The starting design is an 82-residue helical minibinder that lays its second and third helices against a helical surface of a KEOPS complex component from Methanothermobacter. Nothing here is measured experimentally: all structures and binding effects are computational predictions.

Target sequence: MKIEVAGYRGRIGSVEGILSELRKFRGTVQLLDARAVAGRDHALHGALHAVRAFERGNNISSDTGIEVCLRIAGMRQISRALELLGIREGEMEICAVLIDCDEGLEFLDSRFQRDDGVLEPDEEYLRRLYGLGAEADLLGVEDALIERTTMLIIDS

Starting design: MSKKFKKISKKKYKKVKKLIKKAFKLIRKLVDFISDNKADPEEIKILLNAFKAQRKVMDDPDDDDDEDELKKGIKKLKKVLD

In silico complex, binder last:
């Protein structure tokens, strides 16, 4: 099992269009709004636990990509996770999570501009987006969000 | 979050922060381990107690009893992970 996280910049003309291309791959390619992700470790941690949820039969969603969104956001409600992490039409900073999908990375490299710098968190924005308090001061924003994923796992 | 973080000394804040970060790392490691394997009930209990102790210290960082509880949780987490 191989999980990769990559940052991209580019324009999305049709969300449905890009999703239909990604569904052609055997592995998983999930695109996320990079502004709602607190870094590479946050995305890797969430993706790892999405895979483990499937292996243990504790997955919330039948779709691996959606499960990645749930675990990254630390949420059980699909609609809420997608509101935070879903891609949209227009110019985007994208966090791509790839699970057993080398071909997906080649596709994304040809479709968007690789820029892992988008994975650097905007801490003030993330604090407001997720409603973080003292835990962000004590742990840092990334680790505070990872702890939300950890709590979701413990409560499973 | 806890209003009391604004009222403690900088030295105490740094000390409490260090304990909270240590607990986070150990809790994460144990959760990662049990996600690969079935955890026994004692491991789950240690994990939940450590997490609760961490939350109590975050809510009241000037309570020495909560700090001692967190230190005990950290010790138990280390033993299980050893």
């Amino acid at each position: 099992m191989k999980i990769e996280v990559a940052g991209y910049r580019g324009r999305i003309g049709s969300v449905e269009g890009i999703l239909s291309e990604l569904r052609k791959f055997r592995g998983t390619v999930q695109l996320l709004d990079a502004r709602a992700v607190a870094g590479r470790d946050h995305a890797l941690h969430g993706a790892l636990h999405a895979v483990r949820a499937f292996e243990r039969g504790n997955n919330i969603s039948s779709d691996t990509g959606i499960e990645v969104c749930l675990r990254i956001a630390g949420m059980r409600q699909i609609s809420r996770a997608l509101e935070l992490l879903g891609i949209r039409e227009g110019e985007m900073e994208i966090c791509a999570v790839l699970i057993d999908c080398d071909e997906g990375l080649e596709f994304l490299d040809s479709r968007f501009q690789r820029d892992d710098g988008v994975l650097e968190p905007d801490e003030e924005y993330l604090r407001r987006l997720y409603g973080l308090g003292a835990e962000a001061d004590l742990l840092g924003v990334e680790d505070a969000l990872i702890e939300r994923t950890t709590m979701l796992i413990i409560d499973s | 979050m806890s209003k009391k973080f604004k009222k403690i000394s900088k030295k105490k804040y740094k000390k409490v922060k260090k304990l909270i970060k240590k607990a986070f790392k150990l809790i994460r490691k144990l959760v990662d381990f049990i996600s690969d394997n079935k955890a026994d009930p004692e491991e789950i209990k240690i994990l939940l107690n450590a997490f609760k102790a961490q939350r109590k210290v975050m809510d009241d960082p000037d309570d020495d009893d909560d700090e001692d509880e967190l230190k005990k949780g950290i010790k138990k987490l280390k033993k299980v992970l050893d």

At one end of the site, binder Phe5, Tyr13, Lys17, Ile20 and Met58 gather around target Leu138. In the middle, binder Phe24, Phe51 and Gln54 meet target Glu147 and its neighbours. Further along, binder Val31, Leu47 and Leu48 cover target Ile154, while binder Asp32 and Asp36 pair with target Arg52.

## Ser2Asp

What does an acid near the binder's N-terminus do?

Prediction: Ser2Asp is neutral and is not kept. Ser2 has no stable contact, whereas aspartate touches target Ala134 and makes a backbone hydrogen bond with Asp137. Binder Met58 meanwhile loses target Leu139, so gains and losses may cancel.

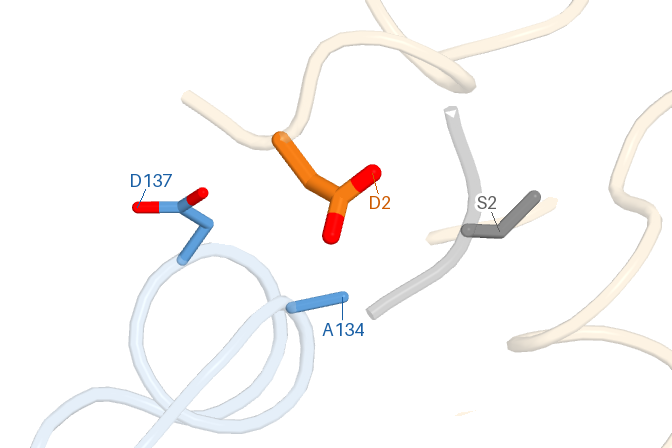
Ser2Asp beside target Ala134 and Asp137, with the old side chain gray, the new one orange and target residues blue. Here and below, any dashes link polar atoms that lie close in one sampled model; the text counts only contacts that most of the models share.

## Tyr13Lys

Can lysine replace the tyrosine in helix 2?

Prediction: Tyr13Lys greatly destabilizes the complex. Tyrosine rests against target Leu138, but the candidate cannot be placed reliably. A flexible, charged chain probably covers that leucine less well than a ring.

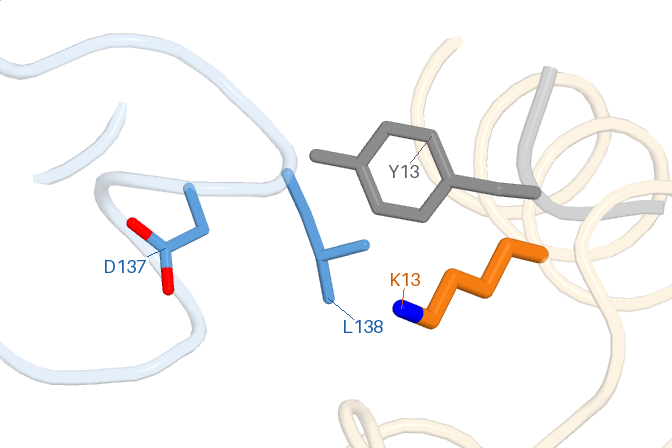
Tyr13Lys with target Asp137 and Leu138.

## Lys17Leu

What if the lysine one turn along becomes leucine?

Prediction: Lys17Leu ranks far lower. Lysine lies against target Leu138 and hydrogen-bonds to the Asp137 backbone. Leucine cannot make that side-chain bond, which may contribute, though no dependable binding arrangement emerges to inspect.

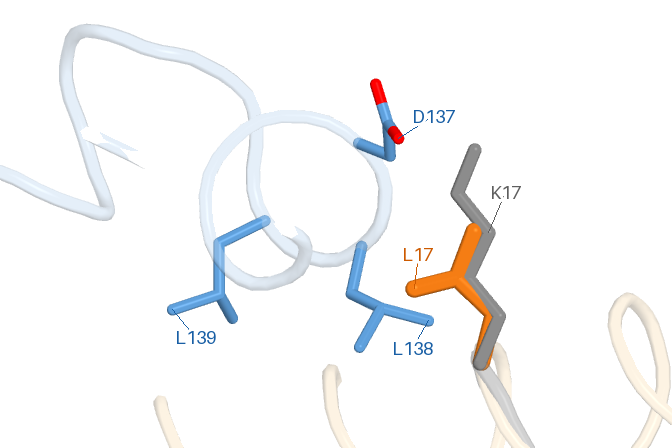
Lys17Leu overlaid on the earlier complex, with target Asp137, Leu138 and Leu139.

## Arg28Met

How does an uncharged chain fare at binder position 28?

Prediction: Arg28Met weakens binding. Arginine forms a salt bridge with target Asp41 and touches His45 and Ile146; methionine meets Thr150 instead. Although binder Phe5 gains target Ala134, the Phe24–Ile146, Val31–Ile154 and Asp32–His49 contacts from binder to target disappear. The salt bridge may help hold helix 2 in position.

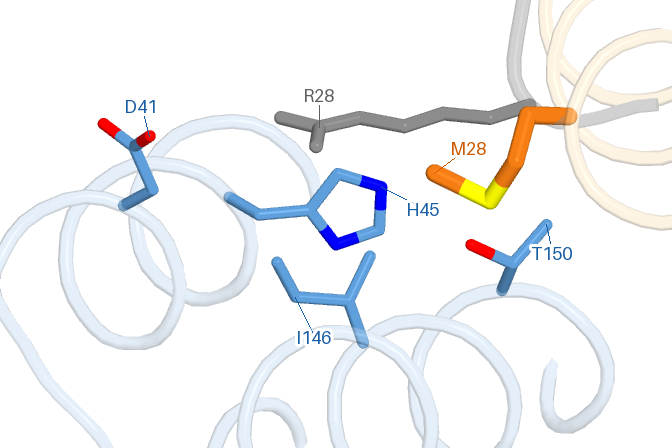
Arg28Met with target Asp41, His45, Ile146 and Thr150.

## Lys17Arg

Does arginine, with the same charge, serve in place of Lys17?

Prediction: Lys17Arg makes a much poorer binder, with no trustworthy placement. Charge alone is apparently insufficient. Since leucine also fares badly, lysine's slender shape and compact charged tip may both matter beside target Asp137 and Leu138.

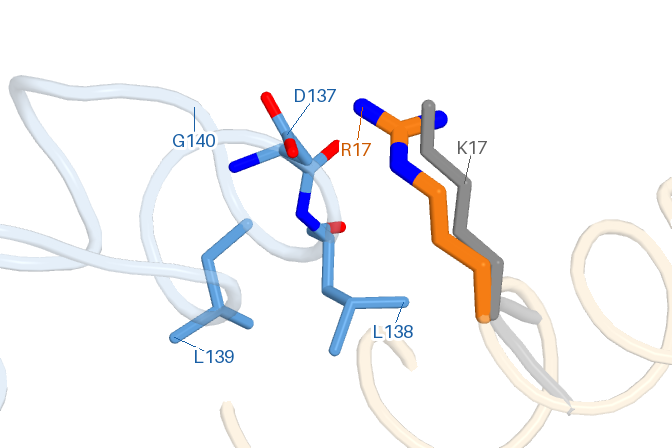
Lys17Arg overlaid on the earlier complex, with target Asp137 through Gly140.

## Leu48Gln

What follows when binder Leu48, in helix 3, turns polar?

Prediction: Leu48Gln is beneficial, and this candidate becomes the best design so far. Both side chains contact target Ile154, so the contacts do not explain the gain. Glutamine may suit a partly exposed edge, packing with its stem while its amide faces water.

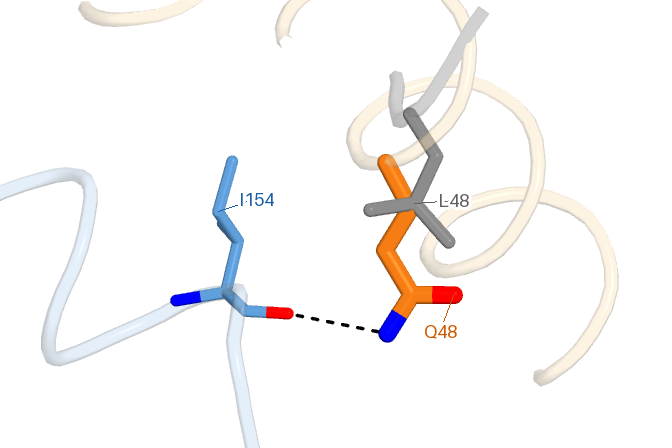
Leu48Gln with target Ile154.

## Ile34Lys

How does a charge at binder position 34 affect the complex?

Prediction: Ile34Lys stabilizes it and is carried forward alongside Gln48. Isoleucine only grazes target Arg56, and lysine has no lasting target contact. Any benefit is probably indirect, perhaps from putting a water-friendly residue at an exposed position.

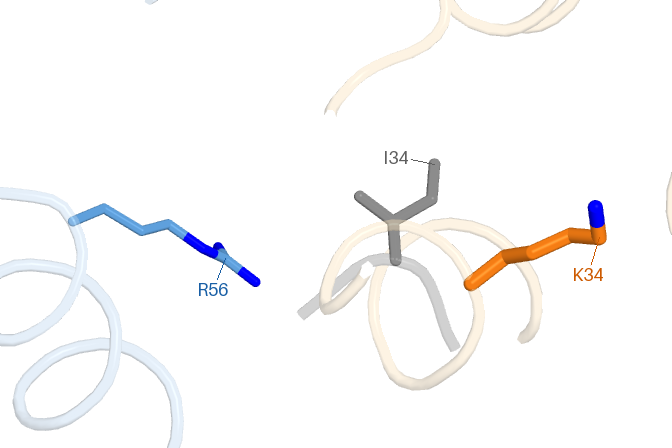
Ile34Lys with target Arg56.

## Gln54Ile

Can isoleucine stand in for binder Gln54?

Prediction: Gln54Ile is strongly deleterious, leaving the binder's position uncertain. Glutamine hydrogen-bonds to target Glu147. Isoleucine has no donor in its side chain and could leave that carboxylate shielded from water without a partner.

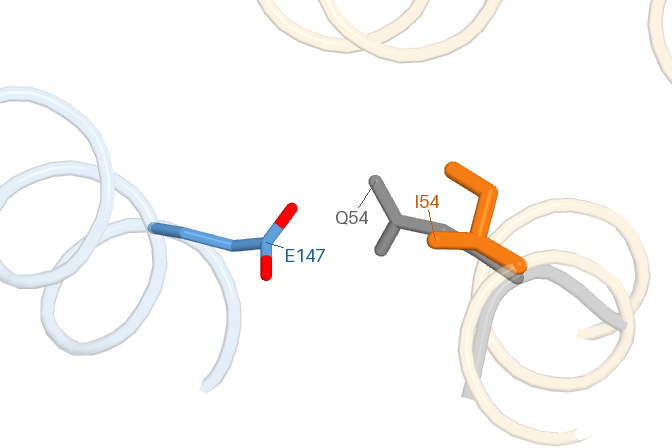
Gln54Ile overlaid on the earlier complex, with target Glu147.

## Val31Asp

What happens with aspartate in place of binder Val31?

Prediction: Val31Asp sharply weakens binding. Valine nestles against target Thr150, Ile153 and Ile154. Aspartate instead hydrogen-bonds to His49 and forms a backbone hydrogen bond and salt bridge with Arg52, while binder Asp32 loses its hydrogen bonds to both. The candidate seems to give up nonpolar packing for polar partners a neighbour already served.

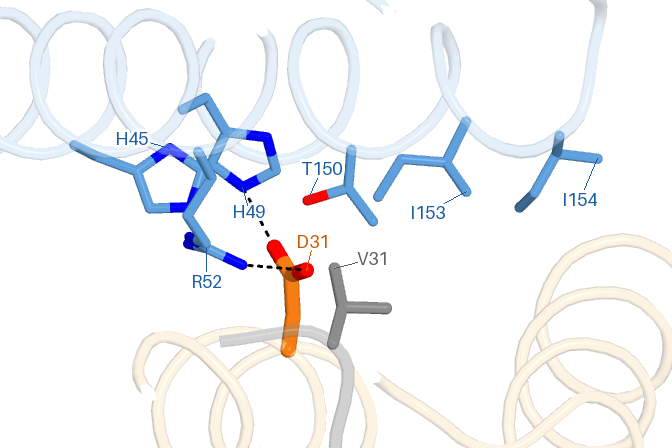
Val31Asp with target His45, His49, Arg52, Thr150, Ile153 and Ile154.

## Lys17Arg in a new background

How does arginine at position 17 fare with Gln48 and Lys34 present?

Prediction: Lys17Arg again ranks far lower and yields no reliable arrangement. In the best design so far, Lys17 touches target Leu138 without the Asp137 hydrogen bond, so that bond is unlikely to be the whole reason lysine is preferred.

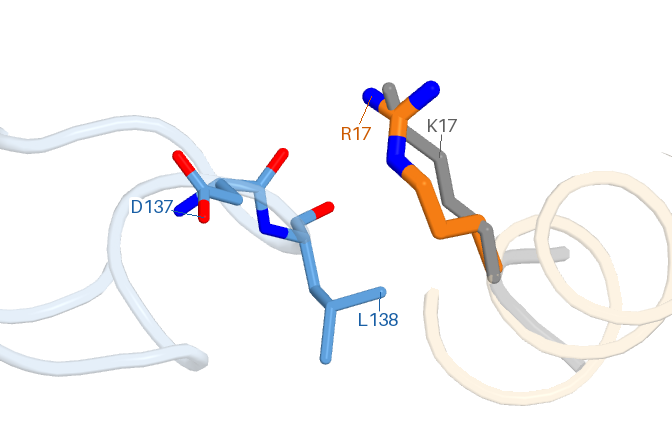
Lys17Arg overlaid on the earlier complex, with target Asp137 and Leu138.

## Val16Ile and Ile27Leu

What do two conservative replacements in helix 2 do together?

Prediction: Val16Ile with Ile27Leu strengthens binding, and both are kept. Position 16 stays clear of the target, position 27 still just brushes target Thr150 and Ile154, and binder Met58 loses target Leu139. These contacts offer no explanation. Packing within the binder may improve, but neither replacement can be credited alone.

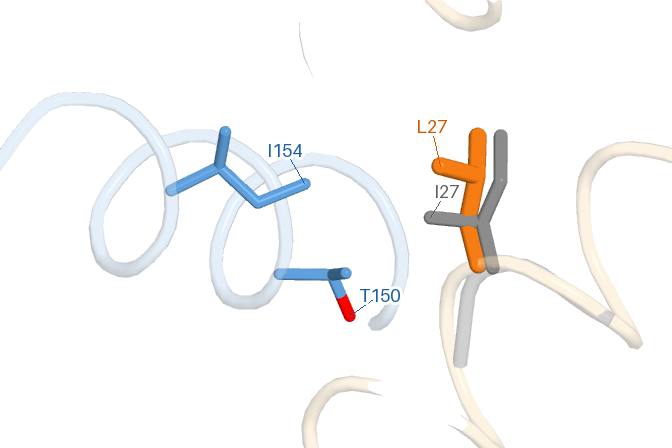
Ile27Leu with target Thr150 and Ile154.

## Phe24Leu

Can a smaller hydrophobic residue fill binder position 24?

Prediction: Phe24Leu destabilizes the complex severely. The ring spans target Leu139, Asp143, Ile146 and Glu147. With leucine, the binder sits differently and this position meets Thr150, Met151 and Ile154, suggesting that the broad ring anchors the original arrangement.

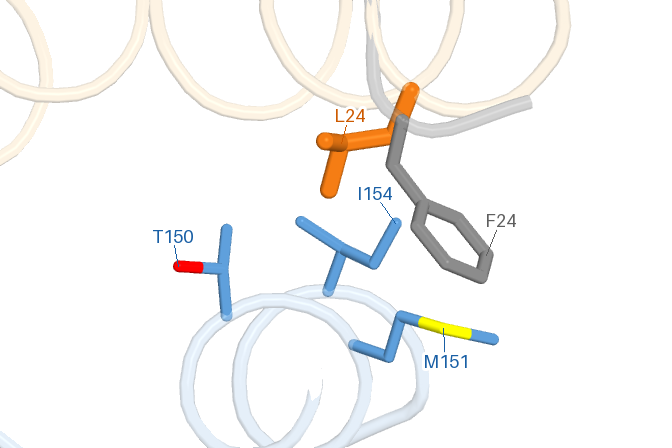
Phe24Leu, with the old binder superimposed, beside target Thr150, Met151 and Ile154.

## Leu47Trp and Gln54His

What comes of placing two rings in helix 3?

Prediction: Leu47Trp with Gln54His gives a far poorer binder, which docks in another way. Position 47 moves from target Ile154 to Leu138 and Leu139, and the hydrogen bond from position 54 switches from Glu147 to Thr150. Either added bulk or the lost glutamine could be responsible.

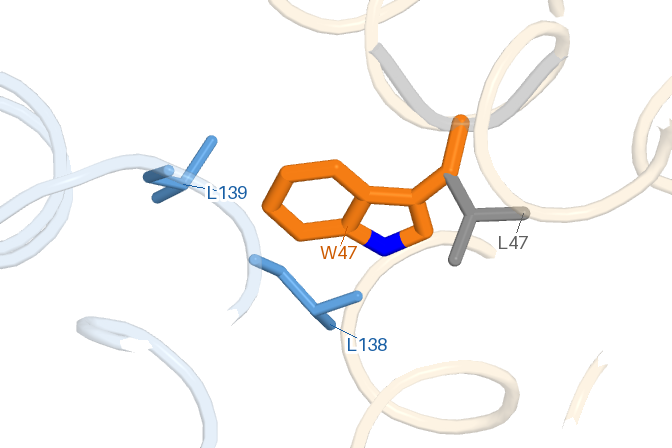
Leu47Trp, with the old binder superimposed, beside target Leu138 and Leu139.

## Leu47Phe and Gln48Glu

How do a ring and an acid fare side by side?

Prediction: Leu47Phe with Gln48Glu is highly deleterious, and no convincing placement is found. Both previous residues lean on target Ile154. Phenylalanine might crowd it, and glutamate might repel nearby Asp155, but the effects cannot be separated.

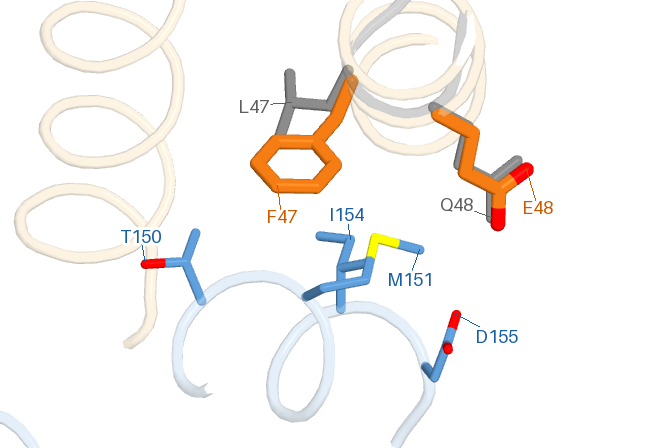
Leu47Phe and Gln48Glu with target Thr150, Met151, Ile154 and Asp155.

## Ile20Ala

What does trimming binder Ile20 to alanine do?

Prediction: Ile20Ala ranks higher and becomes the best design so far. Alanine keeps the contact with target Leu138 but gives up Leu139. Binder Ser2 gains hydrogen bonds to target Asp137, which binder Phe5 now also touches. The smaller side chain may let the binder's N-terminal end settle closer.

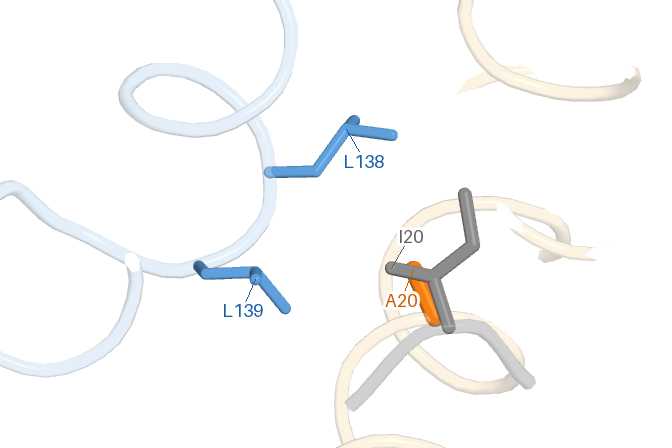
Ile20Ala with target Leu138 and Leu139.

## Tyr13Asn

Can a small amide take over from binder Tyr13?

Prediction: Tyr13Asn weakens binding drastically, with no credible arrangement. Tyrosine here both covers target Leu138 and hydrogen-bonds to the Asp137 backbone. Asparagine probably lacks the reach and, like lysine, the ring's broad face.

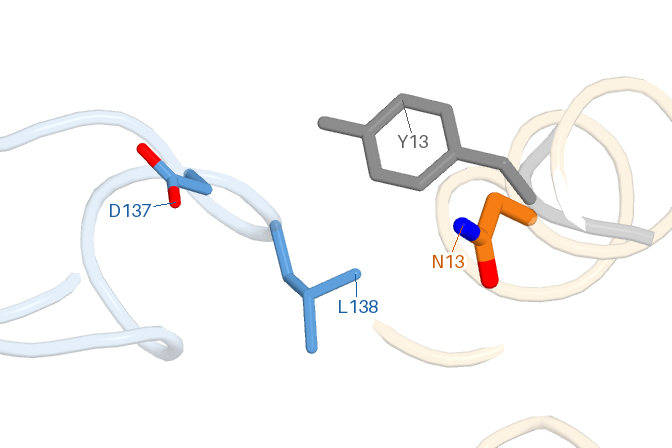
Tyr13Asn with target Asp137 and Leu138.

## The resulting design

The best design overall carries Val16Ile, Ile20Ala, Ile27Leu, Ile34Lys and Leu48Gln. It is a far better predicted binder than the start, with a confidently modelled interface in which binder Gln48 also hydrogen-bonds to target Asp155 and binder Arg55 pairs with target Glu135.

Final design: MSKKFKKISKKKYKKIKKLAKKAFKLLRKLVDFKSDNKADPEEIKILQNAFKAQRKVMDDPDDDDDEDELKKGIKKLKKVLD

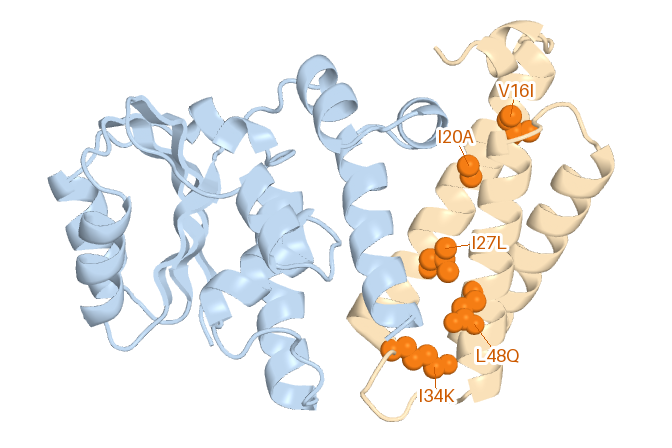
The whole final complex, with the target pale blue, the binder pale orange and side chains that differ from the start as orange spheres.

## What this target wants

Around target Asp137 and Leu138, the predictions favor binder Tyr13 and Lys17, with a small residue at position 20. In the middle, they favor the Phe24 ring across target Leu139 to Glu147, Gln54 as a donor to Glu147, and Arg28 opposite Asp41. Near target Ile154, they favor nonpolar Val31, with polar Gln48 and Lys34 at the margins.

They disfavor losing the ring at binder position 13 or 24, leucine or arginine at 17, methionine at 28, an acid at 31 and isoleucine at 54. Keeping Leu47 is the cautious choice, though bulky rings there appear only alongside other replacements.